The target was the bacterial phosphoenolpyruvate synthase regulatory protein.

Target sequence: MHFALDNDDGARTRHYNAADIILVGVSRSGKTPTSLYLALQFGIRAANYPLTEDDLYDNQLPKALREHKDKLFGLLIDTDRLVKIRQERRAGSRYSSYQQCQQEQRAIQGIYITHGIPSLDVSEMSVEEIATRILQMTGLKRRIG

Starting minibinder: MEELLRELRRLITELAEMMLNGAPFSEIDEQQRKIREVQDRLGGGPPERYKIFQEVAKEYEND

All structures and effects on binding described here were computational predictions, not measurements.

## Mutant 1: L20K+Y50R

Binder L20 only grazed target T32, while Y50 lay against target E128 and hydrogen-bonded to it. The pair of replacements was predicted to improve binding, and this mutant became the parent sequence. K20 stayed at the margin, and R50 formed a salt bridge with E128. A positive charge plausibly suited that acidic neighbor, although either replacement could have supplied the gain.

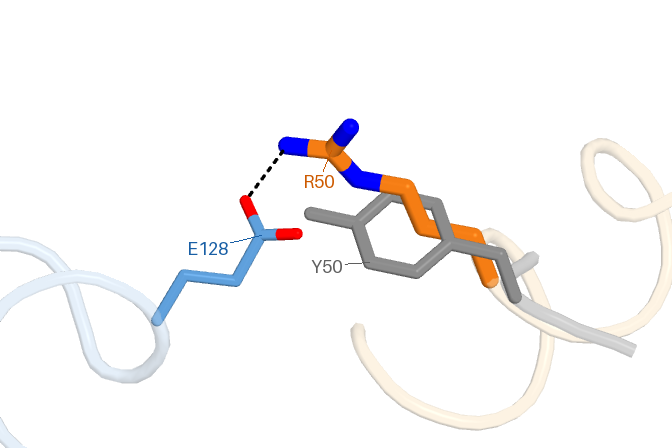
Y50R beside target E128, with the old side chain gray, the new one orange and the target blue. Each close-up shows one of several predicted models, with close polar atoms joined by dashes; some don't hold up in repeat predictions, and the text doesn't count them.

## Mutant 2: R50H+E61A

Binder R50 held the salt bridge to target E128, and E61 brushed target R28, G30 and P33. These replacements yielded a predicted binder equivalent to the parent sequence, which was retained. H50 rested against E128 without a salt bridge, and A61 remained peripheral, suggesting that the charge pair was dispensable.

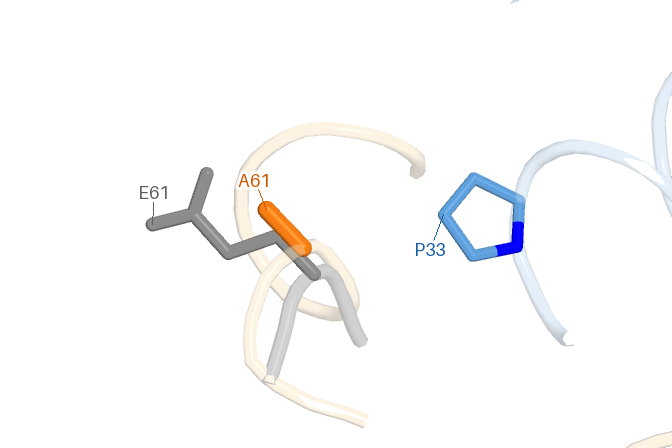
E61A with target P33.

## Mutant 3: F53Y+N62A

Binder F53 sat against target L36, Y37, L40 and V127. N62 touched target R28 and shared a backbone hydrogen bond with it. The complex was expected to form less readily, so the mutant was dropped. Y53 hydrogen-bonded to the backbone of target P33 but lost V127, and A62 lost the bond to R28. A hydroxyl may have fitted poorly in this largely nonpolar patch, though the weakened loop contact could also have mattered.

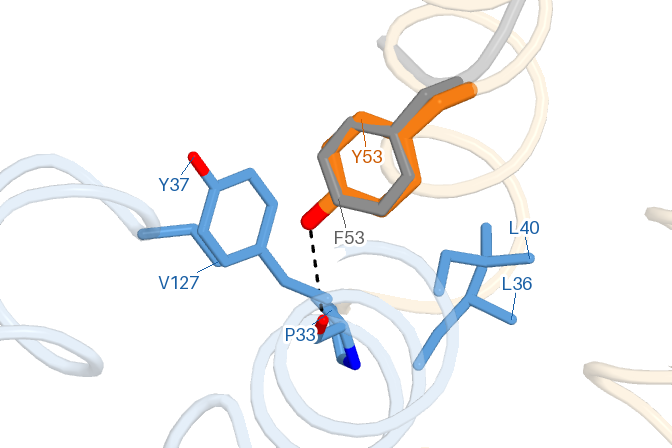
F53Y among target P33, L36, Y37, L40 and V127.

## Mutant 4: I12V+D29H

Binder I12 lightly touched target L36 and L40, and D29 formed a salt bridge with target R45. Predicted binding fell sharply, and the parent sequence stood. The mutant could not be placed reliably on the target, so its contacts were unknown. Removing the charge opposite R45 was one possible cause, and shortening a hydrophobic side chain was another.

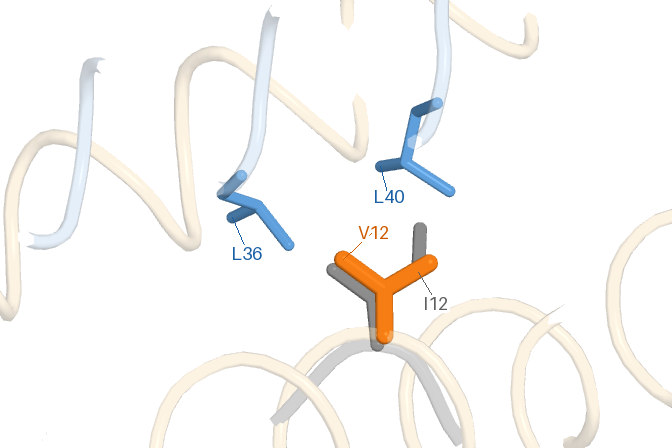
I12V with target L36 and L40.

## Mutant 5: F25M+Y60Q

Binder F25 nestled against target H15, A18, A19, R45 and A46, while Y60 covered target T32 and P33. The replacements gave a much looser predicted binder and were discarded. M25 reached target A47 but lost H15 and A46, Q60 kept only P33, and the binder's tail lost some of its hold on target R28. Flexible chains probably substituted poorly for a broad aromatic ring at one or both sites.

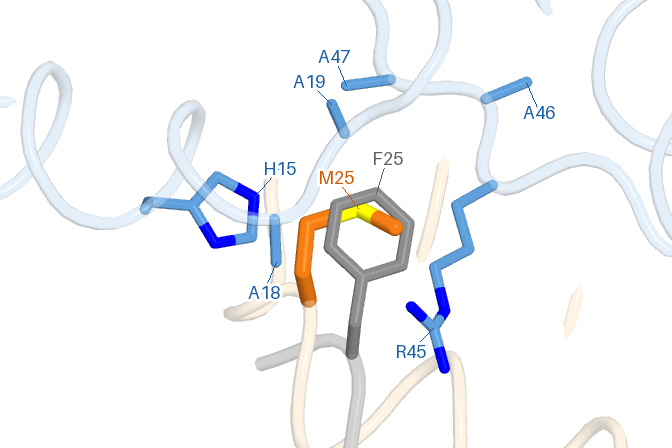
F25M among target H15, A18, A19, R45, A46 and A47.

## Mutant 6: R50F+A57V

Binder R50 paired with target E128, and A57 just reached target P33. The modelled complex formed less readily, and neither replacement was kept. F50 only skimmed target Y37, Q41 and E128, whereas V57 pressed against target P33 and V127. Elsewhere, binder I35 lost target L40 and the tail loosened from target R28. Since histidine had been tolerated at position 50, the missing salt bridge seemed an insufficient explanation, and the added bulk may have disturbed the fit.

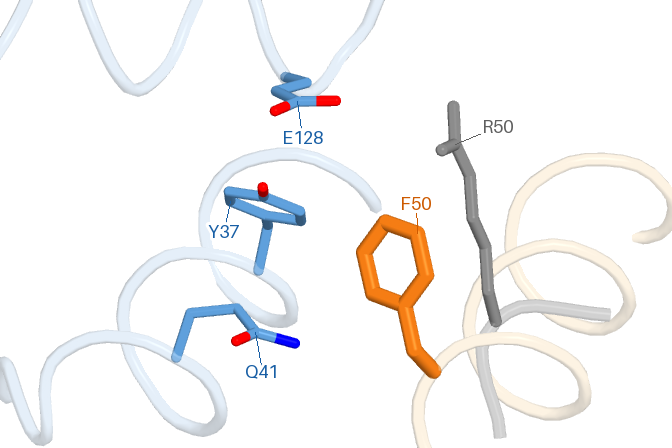
R50F near target Y37, Q41 and E128.

## Mutant 7: K20M+F53Y

Binder K20 lay at the edge of target T32, and F53 occupied the patch formed by target L36, Y37, L40 and V127. This combination greatly reduced predicted binding and was rejected. M20 remained marginal, while Y53 retained only L40. Both mutants carrying Y53 had thus lost ground, which pointed toward a preference for phenylalanine, although neither isolated that replacement.

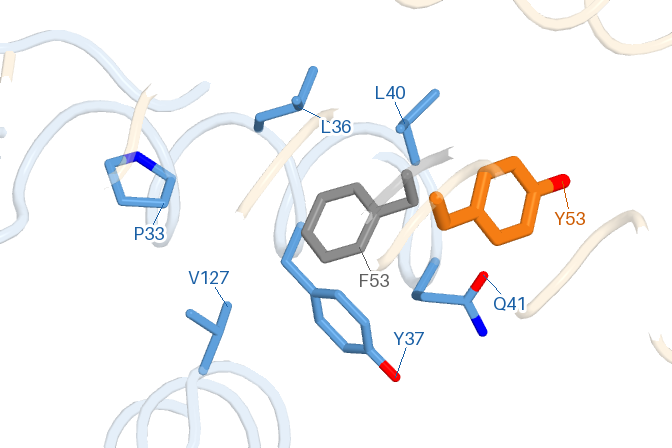
F53Y with target P33, L36, Y37, L40, Q41 and V127.

## Mutant 8: M19Y+F25Y

Binder M19 contacted target S35, L36 and A39, and F25 rested on target H15, A18, A19, R45 and A46. The result was a looser predicted binder, leaving the parent sequence unchanged. The binder shifted, placing Y19 against target T32, S35 and L36, and Y25 against target N7, A11, R12 and H15. The salt bridge from binder D29 to R45 disappeared, as did the hydrogen bond from binder Q32 to A39. One or both tyrosines may have been too large or polar for the original arrangement.

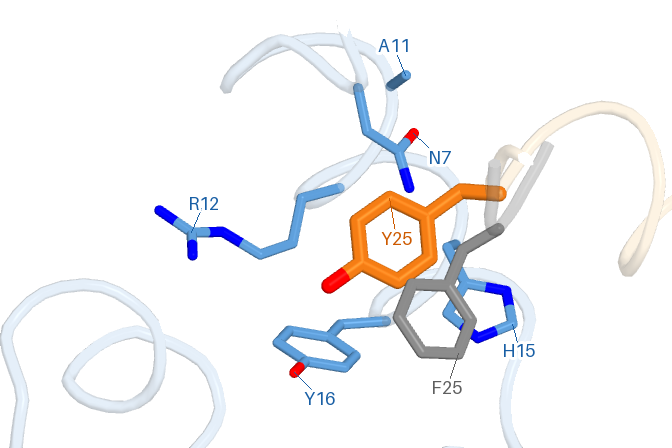
F25Y with target N7, A11, R12, H15 and Y16, the old binder overlaid on the new pose.

## Mutant 9: N62D

Binder N62 lay against target R28, and their backbones were hydrogen-bonded. The complex was predicted to form about as readily as before, and the replacement was not adopted. D62 preserved those contacts and added a salt bridge to R28, but binder R50 lost its own to target E128. The two changes may have offset each other, or both charge pairs may have been worth little.

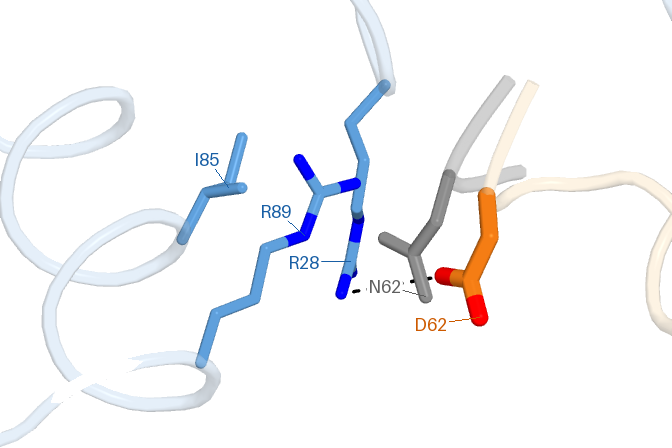
N62D near target R28, I85 and R89.

## Mutant 10: A16L

Binder A16, in the first helix, sat directly against target L36. This single replacement severely reduced predicted binding and was discarded. No dependable bound arrangement emerged. The likely reason was crowding: alanine let the helix approach L36 closely, leaving little room for leucine's branched side chain.

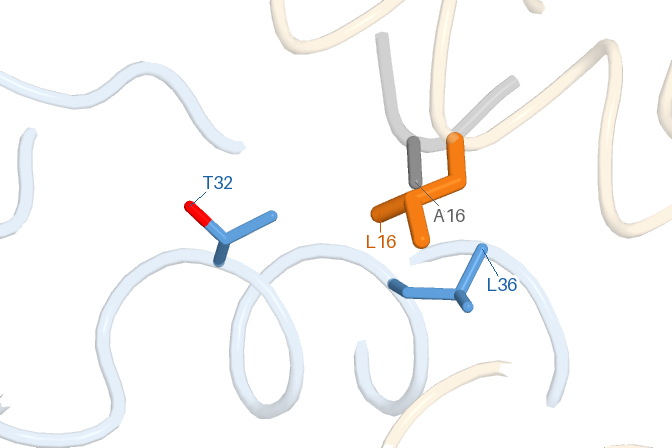
A16L with target T32 and L36.

## Mutant 11: G43A+Y60F

Binder G43, in a loop, had no consistent target contact, while Y60 touched target T32 and P33. The mutant was computed to bind about as well as the parent sequence, which stayed in place. A43 remained out of contact, and F60 kept T32 but not P33. Some tail contacts with target R28 and K31 also lapsed. The ring at position 60 appeared sufficient without its hydroxyl.

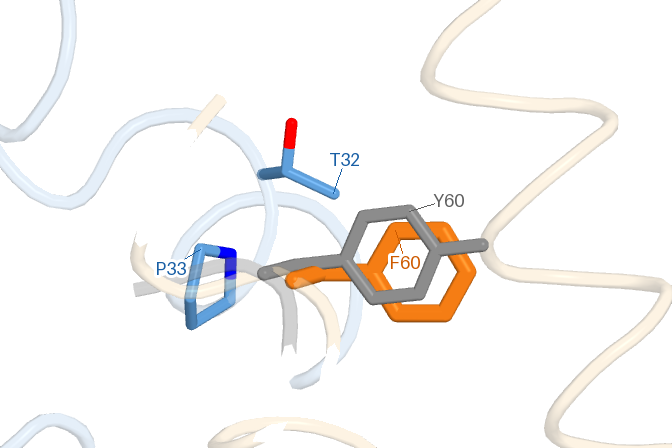
Y60F with target T32 and P33.

## Mutant 12: K20V

Binder K20 made only glancing contact with target T32. With valine there, the complex was expected to form less readily, so lysine stayed. V20 actually settled more firmly against T32, and the contacts therefore did not explain the loss. A long, charged side chain may have suited this rim position better, and valine is also less favorable in a helix.

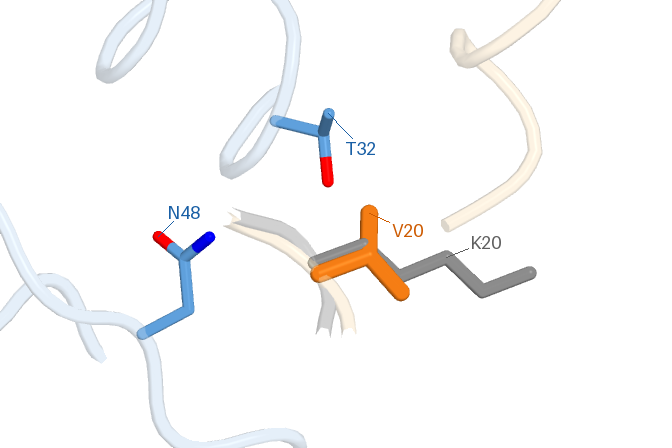
K20V near target T32 and N48.

## Mutant 13: K20T+F25W

Binder K20 bordered target T32, and F25 lay on target H15, A18, A19, R45 and A46. The replacements lowered predicted binding and were not carried forward. T20 remained marginal. W25 kept the old contacts, reached target A47 and hydrogen-bonded to H15, while binder D63 lost its backbone bond to target R28. Threonine is branched like valine and may have carried a similar penalty, so tryptophan's own effect remained unresolved.

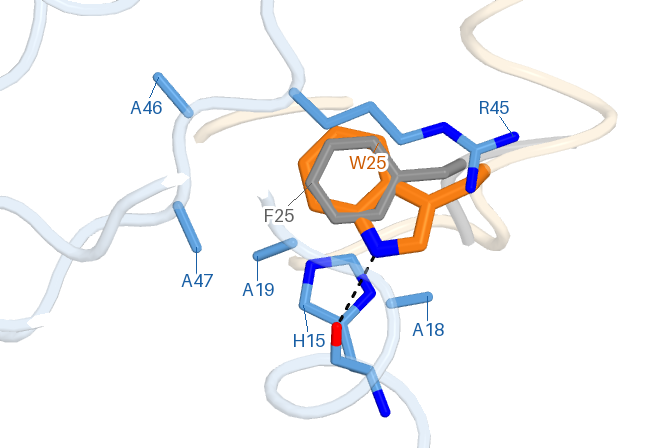
F25W among target H15, A18, A19, R45, A46 and A47.

## Mutant 14: Q32L

Binder Q32, in the second helix, touched target A39 and hydrogen-bonded to its backbone. The replacement yielded a tighter predicted binder, which became the parent sequence. L32 gave up the hydrogen bond but contacted both A39 and target L40. Binder M19 also reached target A46, R49 hydrogen-bonded to target Q41, and E61 formed a salt bridge with target R89. Covering the nonpolar A39 and L40 with leucine was probably worth more than the lost polar bond.

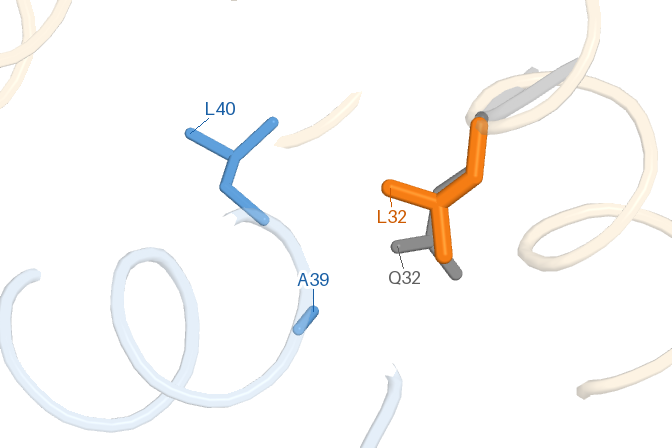
Q32L against target A39 and L40.

## Mutant 15: M19I+R49Q

Binder M19 touched target S35, L36, A39 and A46, while R49 hydrogen-bonded to target Q41 and the backbone of target L40. The complex was predicted to form more readily, and this mutant became the parent sequence. I19 kept only S35 and L36, Q49 made no lasting target contact, and binder I12 closed onto L36. The contacts did not readily explain the gain. A more compact residue at position 19 may have seated the first helix better, but the replacements were not tested separately.

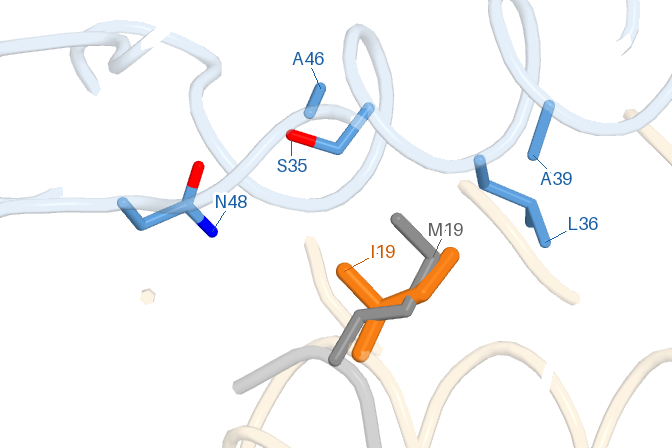
M19I with target S35, L36, A39, A46 and N48.

## Mutant 16: E61A

In this parent sequence, binder E61 merely brushed target R28 and P33. Alanine did essentially nothing to predicted binding and was not adopted. A61 made the same faint contacts, consistent with mutant 2 and with a side chain that contributed little.

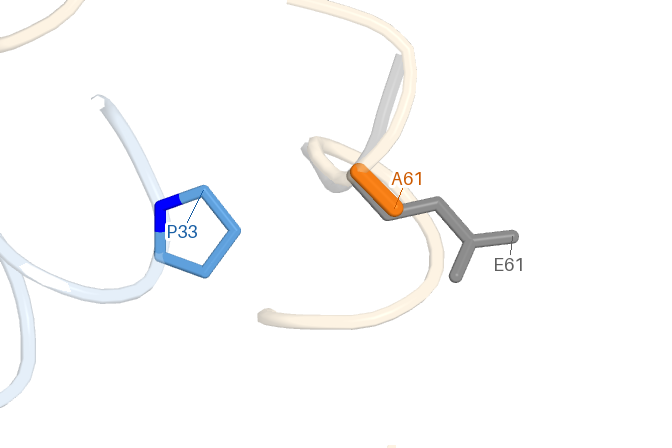
E61A beside target P33.

## What the predictions favored

The best design was mutant 15, which differed from the start by M19I+L20K+Q32L+R49Q+Y50R. Its modelled interface was confident, and its predicted binding was far better than that of the starting minibinder.

Final sequence: MEELLRELRRLITELAEMIKNGAPFSEIDEQLRKIREVQDRLGGGPPEQRKIFQEVAKEYEND

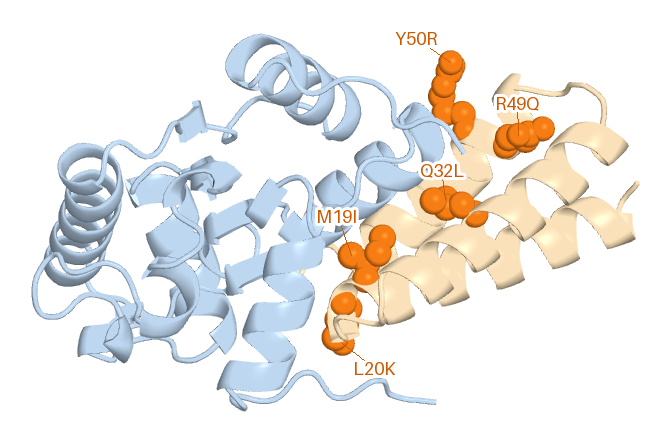
The final complex, with the target pale blue, the binder pale orange and side chains that differ from the start as orange spheres.

The predictions favored a close hydrophobic fit around target L36, A39 and L40. Binder I12, L15, A16, I19, L32, I35 and F53 covered this surface. The clearest evidence, from single replacements, supported a small residue at position 16 and leucine over glutamine at position 32. Phenylalanine appeared preferable to tyrosine at position 53.

On one flank, the favored design placed F25 against target H15, A18, A19 and R45 through A47, with acidic D29 opposite R45. No mutant altering either binder position held up, although each carried a second replacement. On the other flank, either tyrosine or phenylalanine at position 60 covered target T32, while binder N62 and D63 held target R28 and K31, partly through backbone bonds. Lysine was favored at the marginal position 20.

The predictions argued against bulk at position 16, valine at position 20 and, less certainly, tyrosine at positions 19, 25 and 53. Extra polar contacts were no reliable route to improvement: a new salt bridge to target R28 brought no net gain, and the one from binder R50 to target E128 was not among the final design's main contacts.